# Recognition of a DUF4265 domain-containing protein by a minibinder

The target is a DUF4265 domain-containing protein, possibly represented here by a single domain. Its site combines acidic side chains with aromatic and aliphatic ones, spread across helices, loops and a strand.

Target sequence: MMNVPAIQRVIASIKGELPETQDLGFNMGVYVYPTELGLPDHSGRNLPWVACVGGHAYVLETGCPFEQATQEDPDEIEHVAQLYLGLSDEQADALFFDLPVGLSLEWIPVDHMIEVLERLIQTGDVLWFEGESHIAA

Starting minibinder, 64 residues: SRRKEKIEEALELVLGDGDILKEIRKAKSDEEIDELIERFVNKNGYSFLYQNIVELRDLVKANQ

Modelled complex:
């Protein structure tokens, strides 16, 4: 069952509004990673660490330091993030793997990600573009 | 895991494409291989985070 408060916390987290992740920027192209590797912080804060939605969820749930999180098994990060957000397998696939052709993960603006997450809260579906329809149940 | 399943699907696509395998063999760095793999799998409908591209590259090299 979808965890709306957790999704709202991730939205606040990628906006830089939570003290727990204040130093963690946003890039959908990595789980948790230092920006020194040329991956931009799309929150615009030029922070030394960035993470995708899954990485933000993982850090919020576990309280794990970024240096430890960056070494974590990607399967564990995705598992914890899916459980924390209360996503079905279909929702997690759409959010993490089945993005529309033409979207590049590392270039997704933070405002676009917020729109997708807000639409997920309102509709129960991960819809990367307005008016897009995922396969109905 | 669903991540592992997606990586295995993508691996089968890469290993089954002679043209991409030729380009991978010509590559001069792991970074170049990662870019080739990423572009190829994106054309086939996959969007992988960087660490998943790296894992896929290692699997391709192990299975050649």

All structures and binding effects described here are computed predictions, not laboratory measurements. Each design makes replacements in the best binder so far, the incumbent, and is compared with it.

## 1. p.Arg3His + p.Asn42Tyr

In the binder's first helix, Arg3 forms a salt bridge with target Asp75 and rests against Pro74, Glu78 and Phe97. Binder Asn42, in the third helix, grazes target Val101. Under these replacements, predicted affinity goes down, and the starting binder stays. No reliable pose emerges. Histidine probably lacks the reach and charge of arginine, though neither replacement is tested alone.

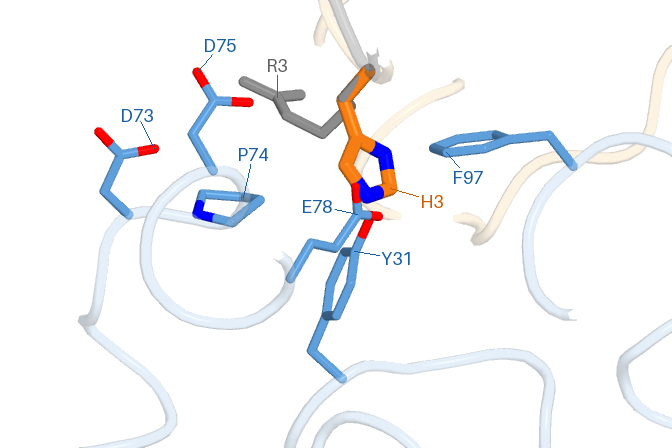
p.Arg3His overlaid on the incumbent's pose, with the old side chain gray, the new one orange and target residues, including Asp75 and Phe97, blue. Throughout, dashed lines are the polar contacts of just the one model drawn; the text goes by what most predictions agree on, which may be fewer bonds.

## 2. p.Lys4Tyr + p.Tyr46Asp + p.Leu49Ile

Binder Lys4 lies against target Asp75. In the binder loop preceding the fourth helix, Tyr46 brushes target Phe97, while Leu49 nestles among target Gly29, Val30, Tyr31, Cys52 and Leu105. What this combination does to modelled binding is weaken it greatly, so it is dropped. The binder cannot be placed with confidence. Lost positive charge, an added acid and altered branching at position 49 could each contribute.

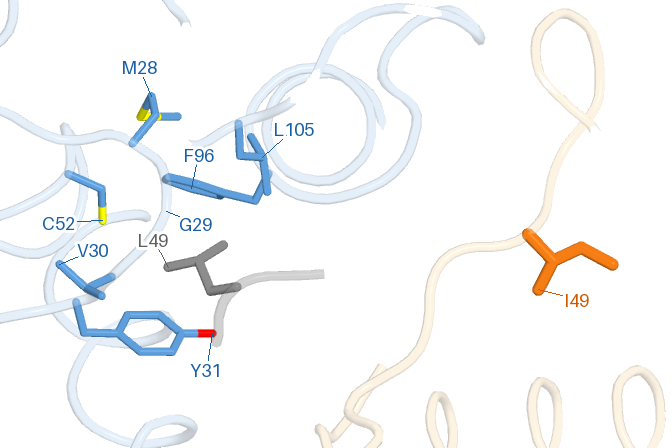
p.Leu49Ile overlaid on the incumbent's pose, among target Val30, Tyr31, Cys52 and Leu105.

## 3. p.Lys6Leu

Lys6, in the binder's first helix, leans on target Phe97 and pairs with Asp98. As a result of p.Lys6Leu, much predicted affinity is lost, and the incumbent stands. The pose becomes uncertain. Leucine cannot form a salt bridge, on which the starting interface may depend.

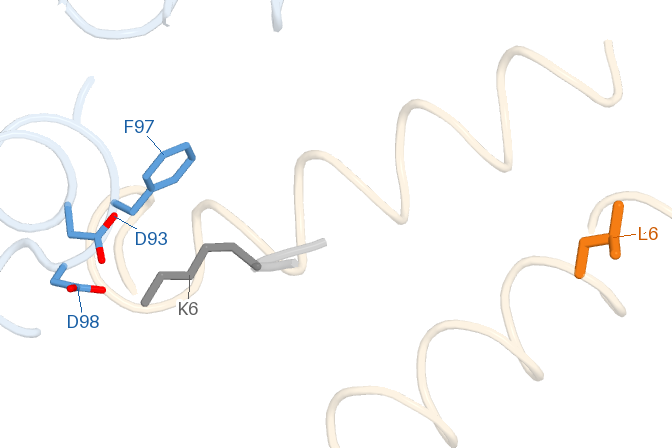
p.Lys6Leu overlaid on the incumbent's pose, beside target Asp93, Phe97 and Asp98.

## 4. p.Arg3His + p.Lys6Gly

Binder Arg3 and Lys6 both touch target Phe97 and pair with Asp75 and Asp98, respectively. With these replacements in place, the target is predicted to be engaged far worse than by the incumbent, which remains. No dependable pose is found. Removing both charges is a plausible cause, and glycine may also loosen the helix.

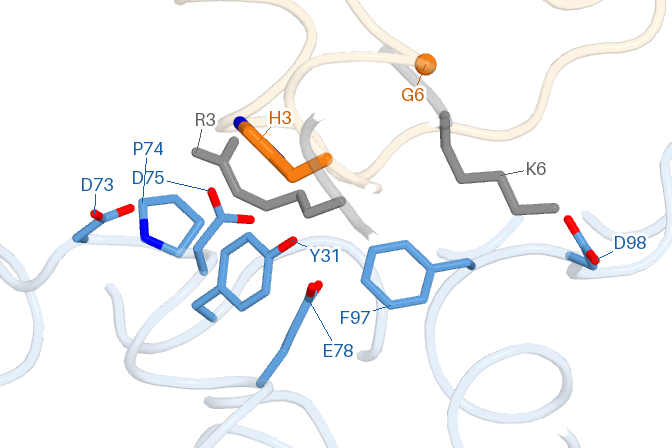
p.Arg3His + p.Lys6Gly near target Asp75, Glu78, Phe97 and Asp98.

## 5. p.Leu49Tyr

Binder Leu49 occupies the pocket lined by target Gly29, Val30, Tyr31, Cys52 and Leu105. If you make p.Leu49Tyr, computed binding goes up, and this design becomes the incumbent. Tyrosine keeps those neighbours, reaches target Met28 and Phe97, and hydrogen-bonds to the backbone of Phe96. Fuller packing with a polar anchor seems to outweigh the packing that binder Arg3 and Lys4 lose against target Asp75.

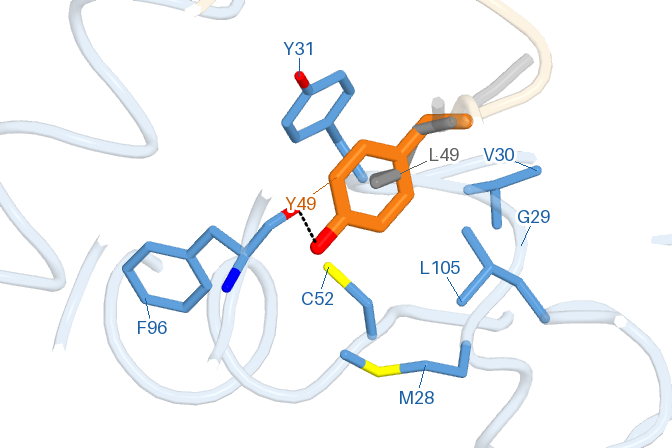
p.Leu49Tyr among target Met28, Tyr31, Cys52, Phe96 and Leu105.

## 6. p.Ser1Arg + p.Tyr49Trp

The binder's terminal Ser1 only skims target Asp75, whereas Tyr49 fills the pocket and bonds to the target's Phe96 backbone. Under this pair, predicted affinity goes down sharply, and the incumbent is retained. The complex has no trustworthy geometry. Tryptophan's bulk is the likelier cause, although this design cannot separate the replacements.

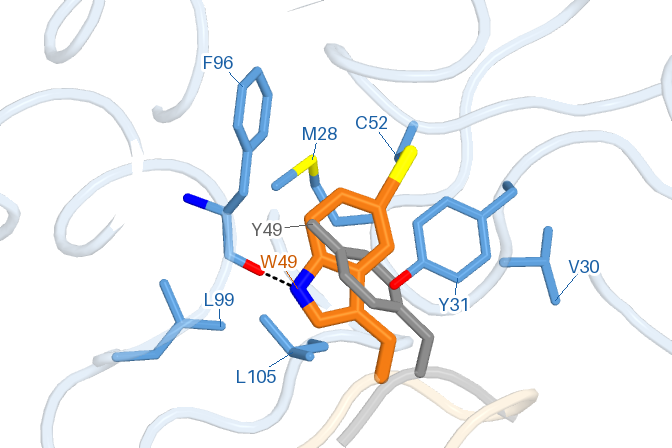
p.Tyr49Trp among target Met28, Tyr31, Phe96 and Leu105.

## 7. p.Lys4Arg + p.Glu38Lys

Binder Lys4 now scarcely reaches target Asp75, and Glu38, in the binder's third helix, sits near the like charge of target Glu106. What these replacements do to predicted binding is strengthen it, and both are carried forward. Arg4 forms salt bridges with target Asp73 and Asp75, while Lys38 pairs with target Glu106, turning repulsion into attraction. Better charge matching probably explains the gain, though each replacement's share is unknown.

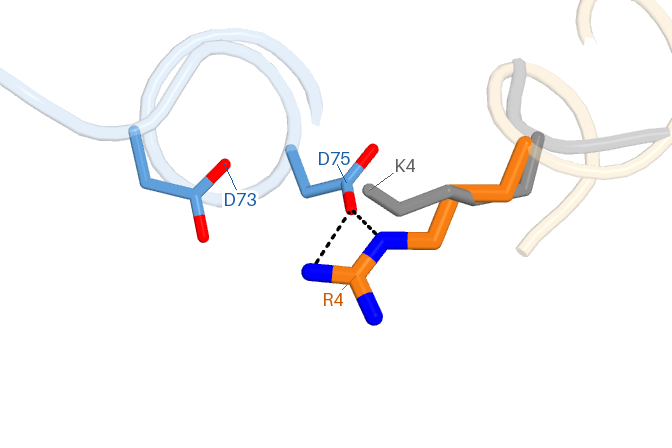
p.Lys4Arg beside target Asp73 and Asp75.

## 8. p.Ser47Leu + p.Gln51Tyr

Binder loop residue Ser47 touches target Leu99. Gln51, in the binder's fourth helix, lies along target Val30, Tyr31 and Tyr33 and hydrogen-bonds to the backbone of Tyr31 and Val32. As a result of these replacements, a great deal of modelled affinity is lost, and neither is kept. The binder's placement is unresolved. Larger side chains may crowd the interface, and tyrosine probably cannot reproduce the amide's bonds.

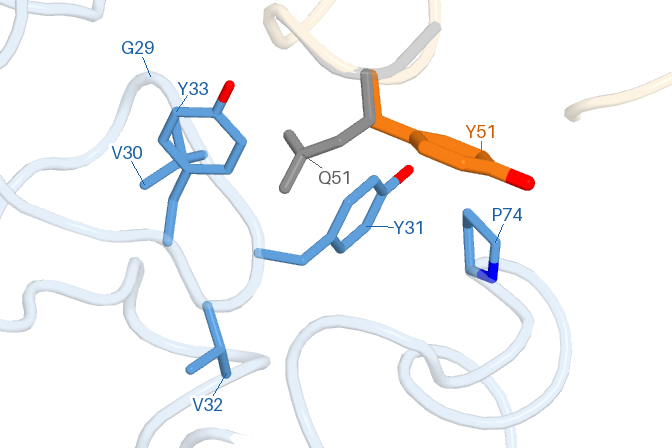
p.Gln51Tyr overlaid on the incumbent's pose, beside target Tyr31, Val32 and Tyr33.

## 9. p.Gln51Ser

Binder Gln51, which bonds to the target backbone at Tyr31 and Val32, now changes alone. With serine in place, the target is expected to be engaged far worse than by the incumbent, so glutamine stays. Ser51 retains only packing against target Tyr31 and appears too short to reach the backbone. Elsewhere, binder Ser1 and Tyr49 lose their hydrogen bonds to target Asp75 and Phe96, and binder Asn52 loses packing against target Tyr31.

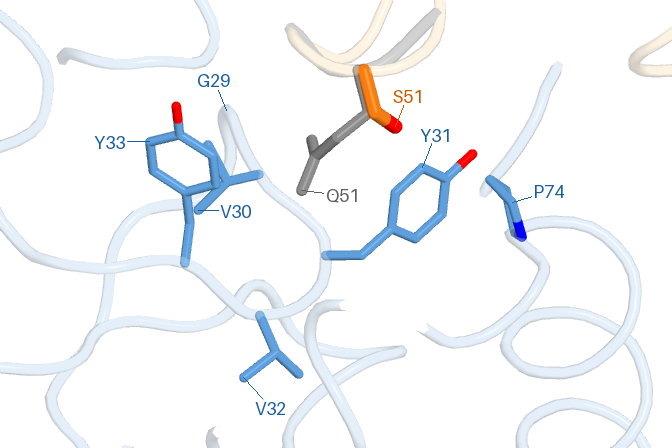
p.Gln51Ser beside target Val30, Tyr31, Val32 and Tyr33.

## 10. p.Lys6Leu + p.Val41Thr + p.Tyr50Phe

Binder Lys6 pairs with target Asp98, touches Phe97 and bonds to its backbone. Binder Val41, in the third helix, has no persistent contact. Tyr50, in the fourth, rests on target Tyr33 and shares a backbone hydrogen bond with Gly29. If you make all three replacements, predicted binding goes up, giving a new incumbent.

Phe50 keeps tyrosine's contacts and adds target Leu37, which may suit a less polar ring. Leu6 retains only packing against target Phe97, and Thr41 has no lasting partner. Binder Ser47 trades target Leu99 for a bond to the Leu105 backbone, and binder Tyr49 gains packing against target Phe97, while binder Ser1 and Asn52 lose contacts. Since p.Lys6Leu alone fares badly in design 3, the remodelled interface presumably compensates for the missing salt bridge. No single replacement can be credited.

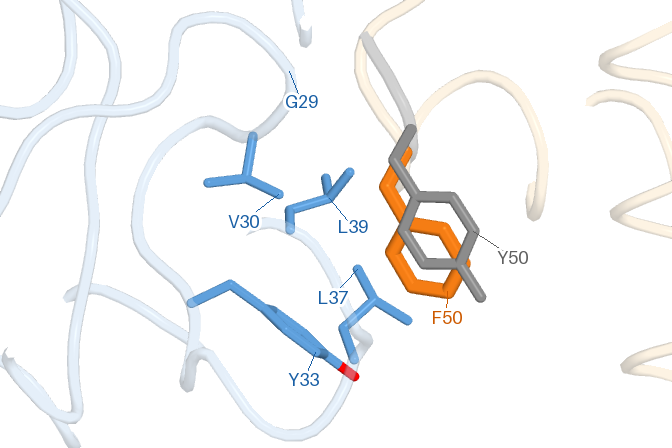
p.Tyr50Phe near target Gly29, Tyr33, Leu37 and Leu39.

## 11. p.Arg4Tyr + p.Lys38His + p.Phe48Leu

Binder Arg4 and Lys38 pair with target Asp75 and Glu106, and the binder's loop residue Phe48 grazes target Gly29 and Leu105. Under these replacements, computed affinity goes down, and the incumbent holds. Tyr4 hydrogen-bonds to target Asp73 and touches Asp75, His38 hydrogen-bonds to target Glu106, and Leu48 remains peripheral. Hydrogen bonds may be poor substitutes for salt bridges here, although contacts also shift at binder positions 1 to 3.

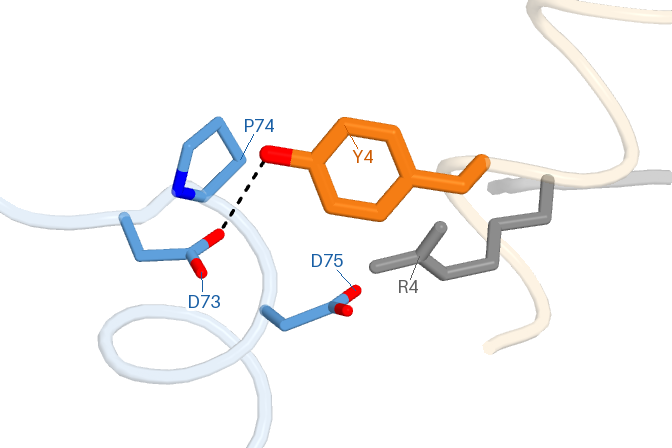
p.Arg4Tyr beside target Asp73, Pro74 and Asp75.

## 12. p.Arg3Lys + p.Asn42Gln

Binder Arg3 spans target Pro74, Glu78 and Phe97 and pairs with Asp75, while binder Asn42 brushes target Ser104 and Glu106. What this pair does to predicted binding is weaken it severely, and it is discarded. Lys3 pairs with target Glu78 instead and bonds to the Phe96 backbone, keeping Phe97 but leaving Pro74. Gln42 stays marginal. Binder Leu6 and Ser47 lose hold of target Phe97 and Leu105, respectively. These shifts suggest that arginine's shape matters as well as its charge.

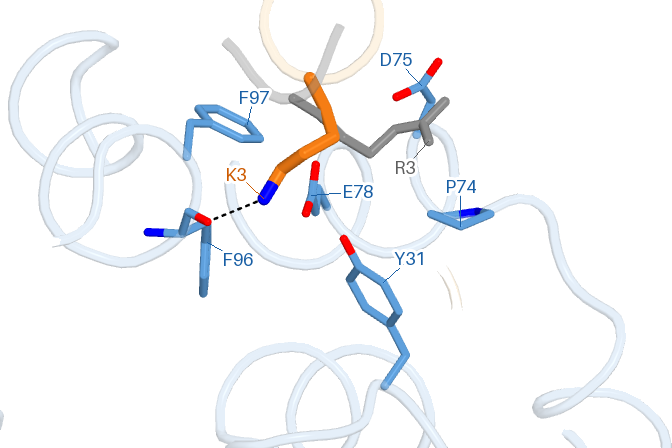
p.Arg3Lys near target Asp75, Glu78, Phe96 and Phe97.

## 13. p.Tyr49Trp

Binder Tyr49 is enclosed by target Met28 through Tyr31, Cys52, Phe96, Phe97 and Leu105. As a result of p.Tyr49Trp alone, much predicted affinity is lost, and tyrosine stays. No reliable pose remains. The broader indole probably fits the pocket poorly and cannot mimic tyrosine's bond to the target backbone.

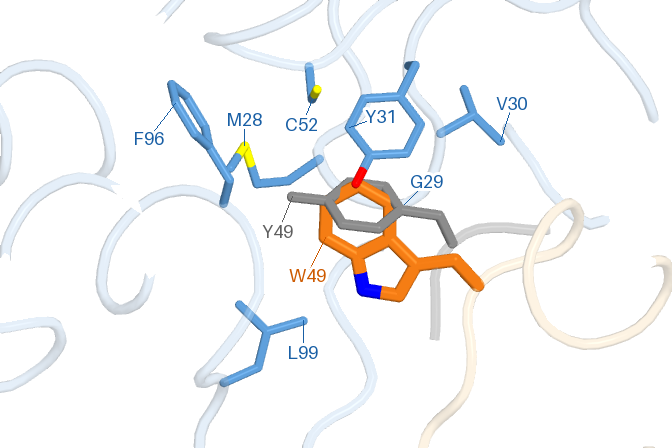
p.Tyr49Trp among target Met28, Tyr31, Cys52 and Phe96.

## 14. p.Gln51Phe

Binder Gln51 lies against target Tyr31 and bonds to its backbone. With phenylalanine in place, the target is modelled as engaged far worse than by the incumbent, which is kept. Phe51 hardly meets target Tyr31, and neighbouring binder Phe50 loses target Leu37. A nonpolar ring apparently cannot stand in for the hydrogen-bonding amide.

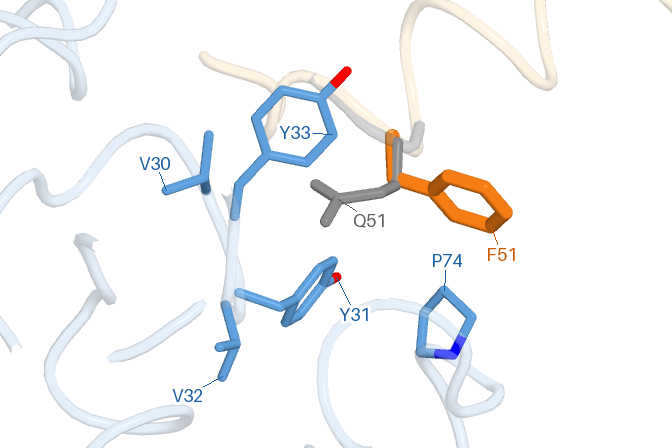
p.Gln51Phe beside target Tyr31, Val32 and Tyr33.

## 15. p.Phe48Tyr + p.Tyr49Phe + p.Gln51Leu

Binder Phe48 skims target Gly29 and Leu105, while binder Tyr49 and Gln51 bond to the target backbone at Phe96 and Tyr31. If you make these replacements, predicted binding goes down steeply, and none is adopted. The pose is indeterminate. Loss of the hydroxyl at position 49 and the amide at 51 is a likely cause, but their effects cannot be separated.

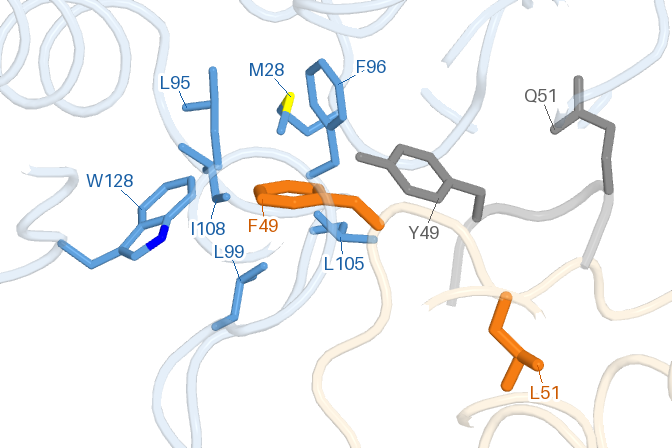
p.Tyr49Phe + p.Gln51Leu overlaid on the incumbent's pose, with target Met28, Phe96, Leu99 and Leu105.

## 16. p.Lys38Asn + p.Phe48Ser

Binder Lys38 pairs with target Glu106, and binder Phe48 lightly contacts target Gly29 and Leu105. Under this pair, modelled affinity goes down markedly, leaving the incumbent unchanged. No convincing placement is found. Asparagine gives up the salt bridge, which may contribute. The sparse contacts of Phe48 explain little, though its ring might support the binder's own loop.

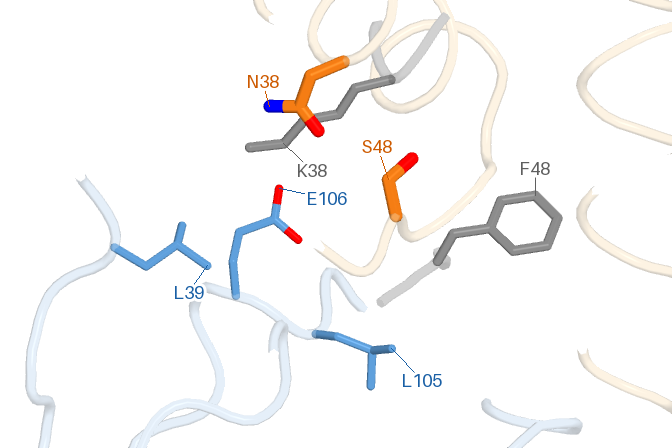
p.Lys38Asn + p.Phe48Ser near target Leu39, Leu105 and Glu106.

## What the target wants from a binder

The overall best is design 10, which carries p.Lys4Arg + p.Lys6Leu + p.Glu38Lys + p.Val41Thr + p.Leu49Tyr + p.Tyr50Phe. It is predicted to bind far better than the starting binder, through a confidently modelled interface.

Final sequence: SRRRELIEEALELVLGDGDILKEIRKAKSDEEIDELIKRFTNKNGYSFYFQNIVELRDLVKANQ

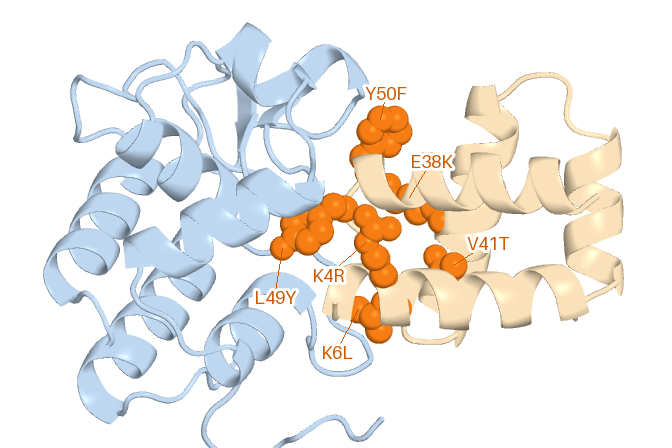
The whole final complex, with the target pale blue, the binder pale orange and side chains that differ from the start as orange spheres.

The predictions favor tyrosine at binder position 49, filling the pocket while bonding to the target's Phe96 backbone, and glutamine at 51, bonding to the target's Tyr31 backbone. Single replacements support both choices. Around them, binder Phe50 meets target Gly29, Tyr33 and Leu37, while binder Ser47 and Asn52 hydrogen-bond to target Leu105 and Tyr31, respectively.

They also favor positive charge opposite the target's acids: arginines at binder positions 3 and 4 for Asp75, and lysine at 38 for Glu106, although this evidence comes from combined replacements. Binder Arg2, never varied, pairs with target Asp98. Position 6 covers target Phe97, with leucine tolerated in the later interface but not the starting one.

The predictions argue against tryptophan at 49 and against short or nonpolar side chains at 51. With less certainty, they also disfavor replacing binder Arg3, even with lysine, removing the charges at 4 and 38, and disturbing binder Ser47 or Phe48.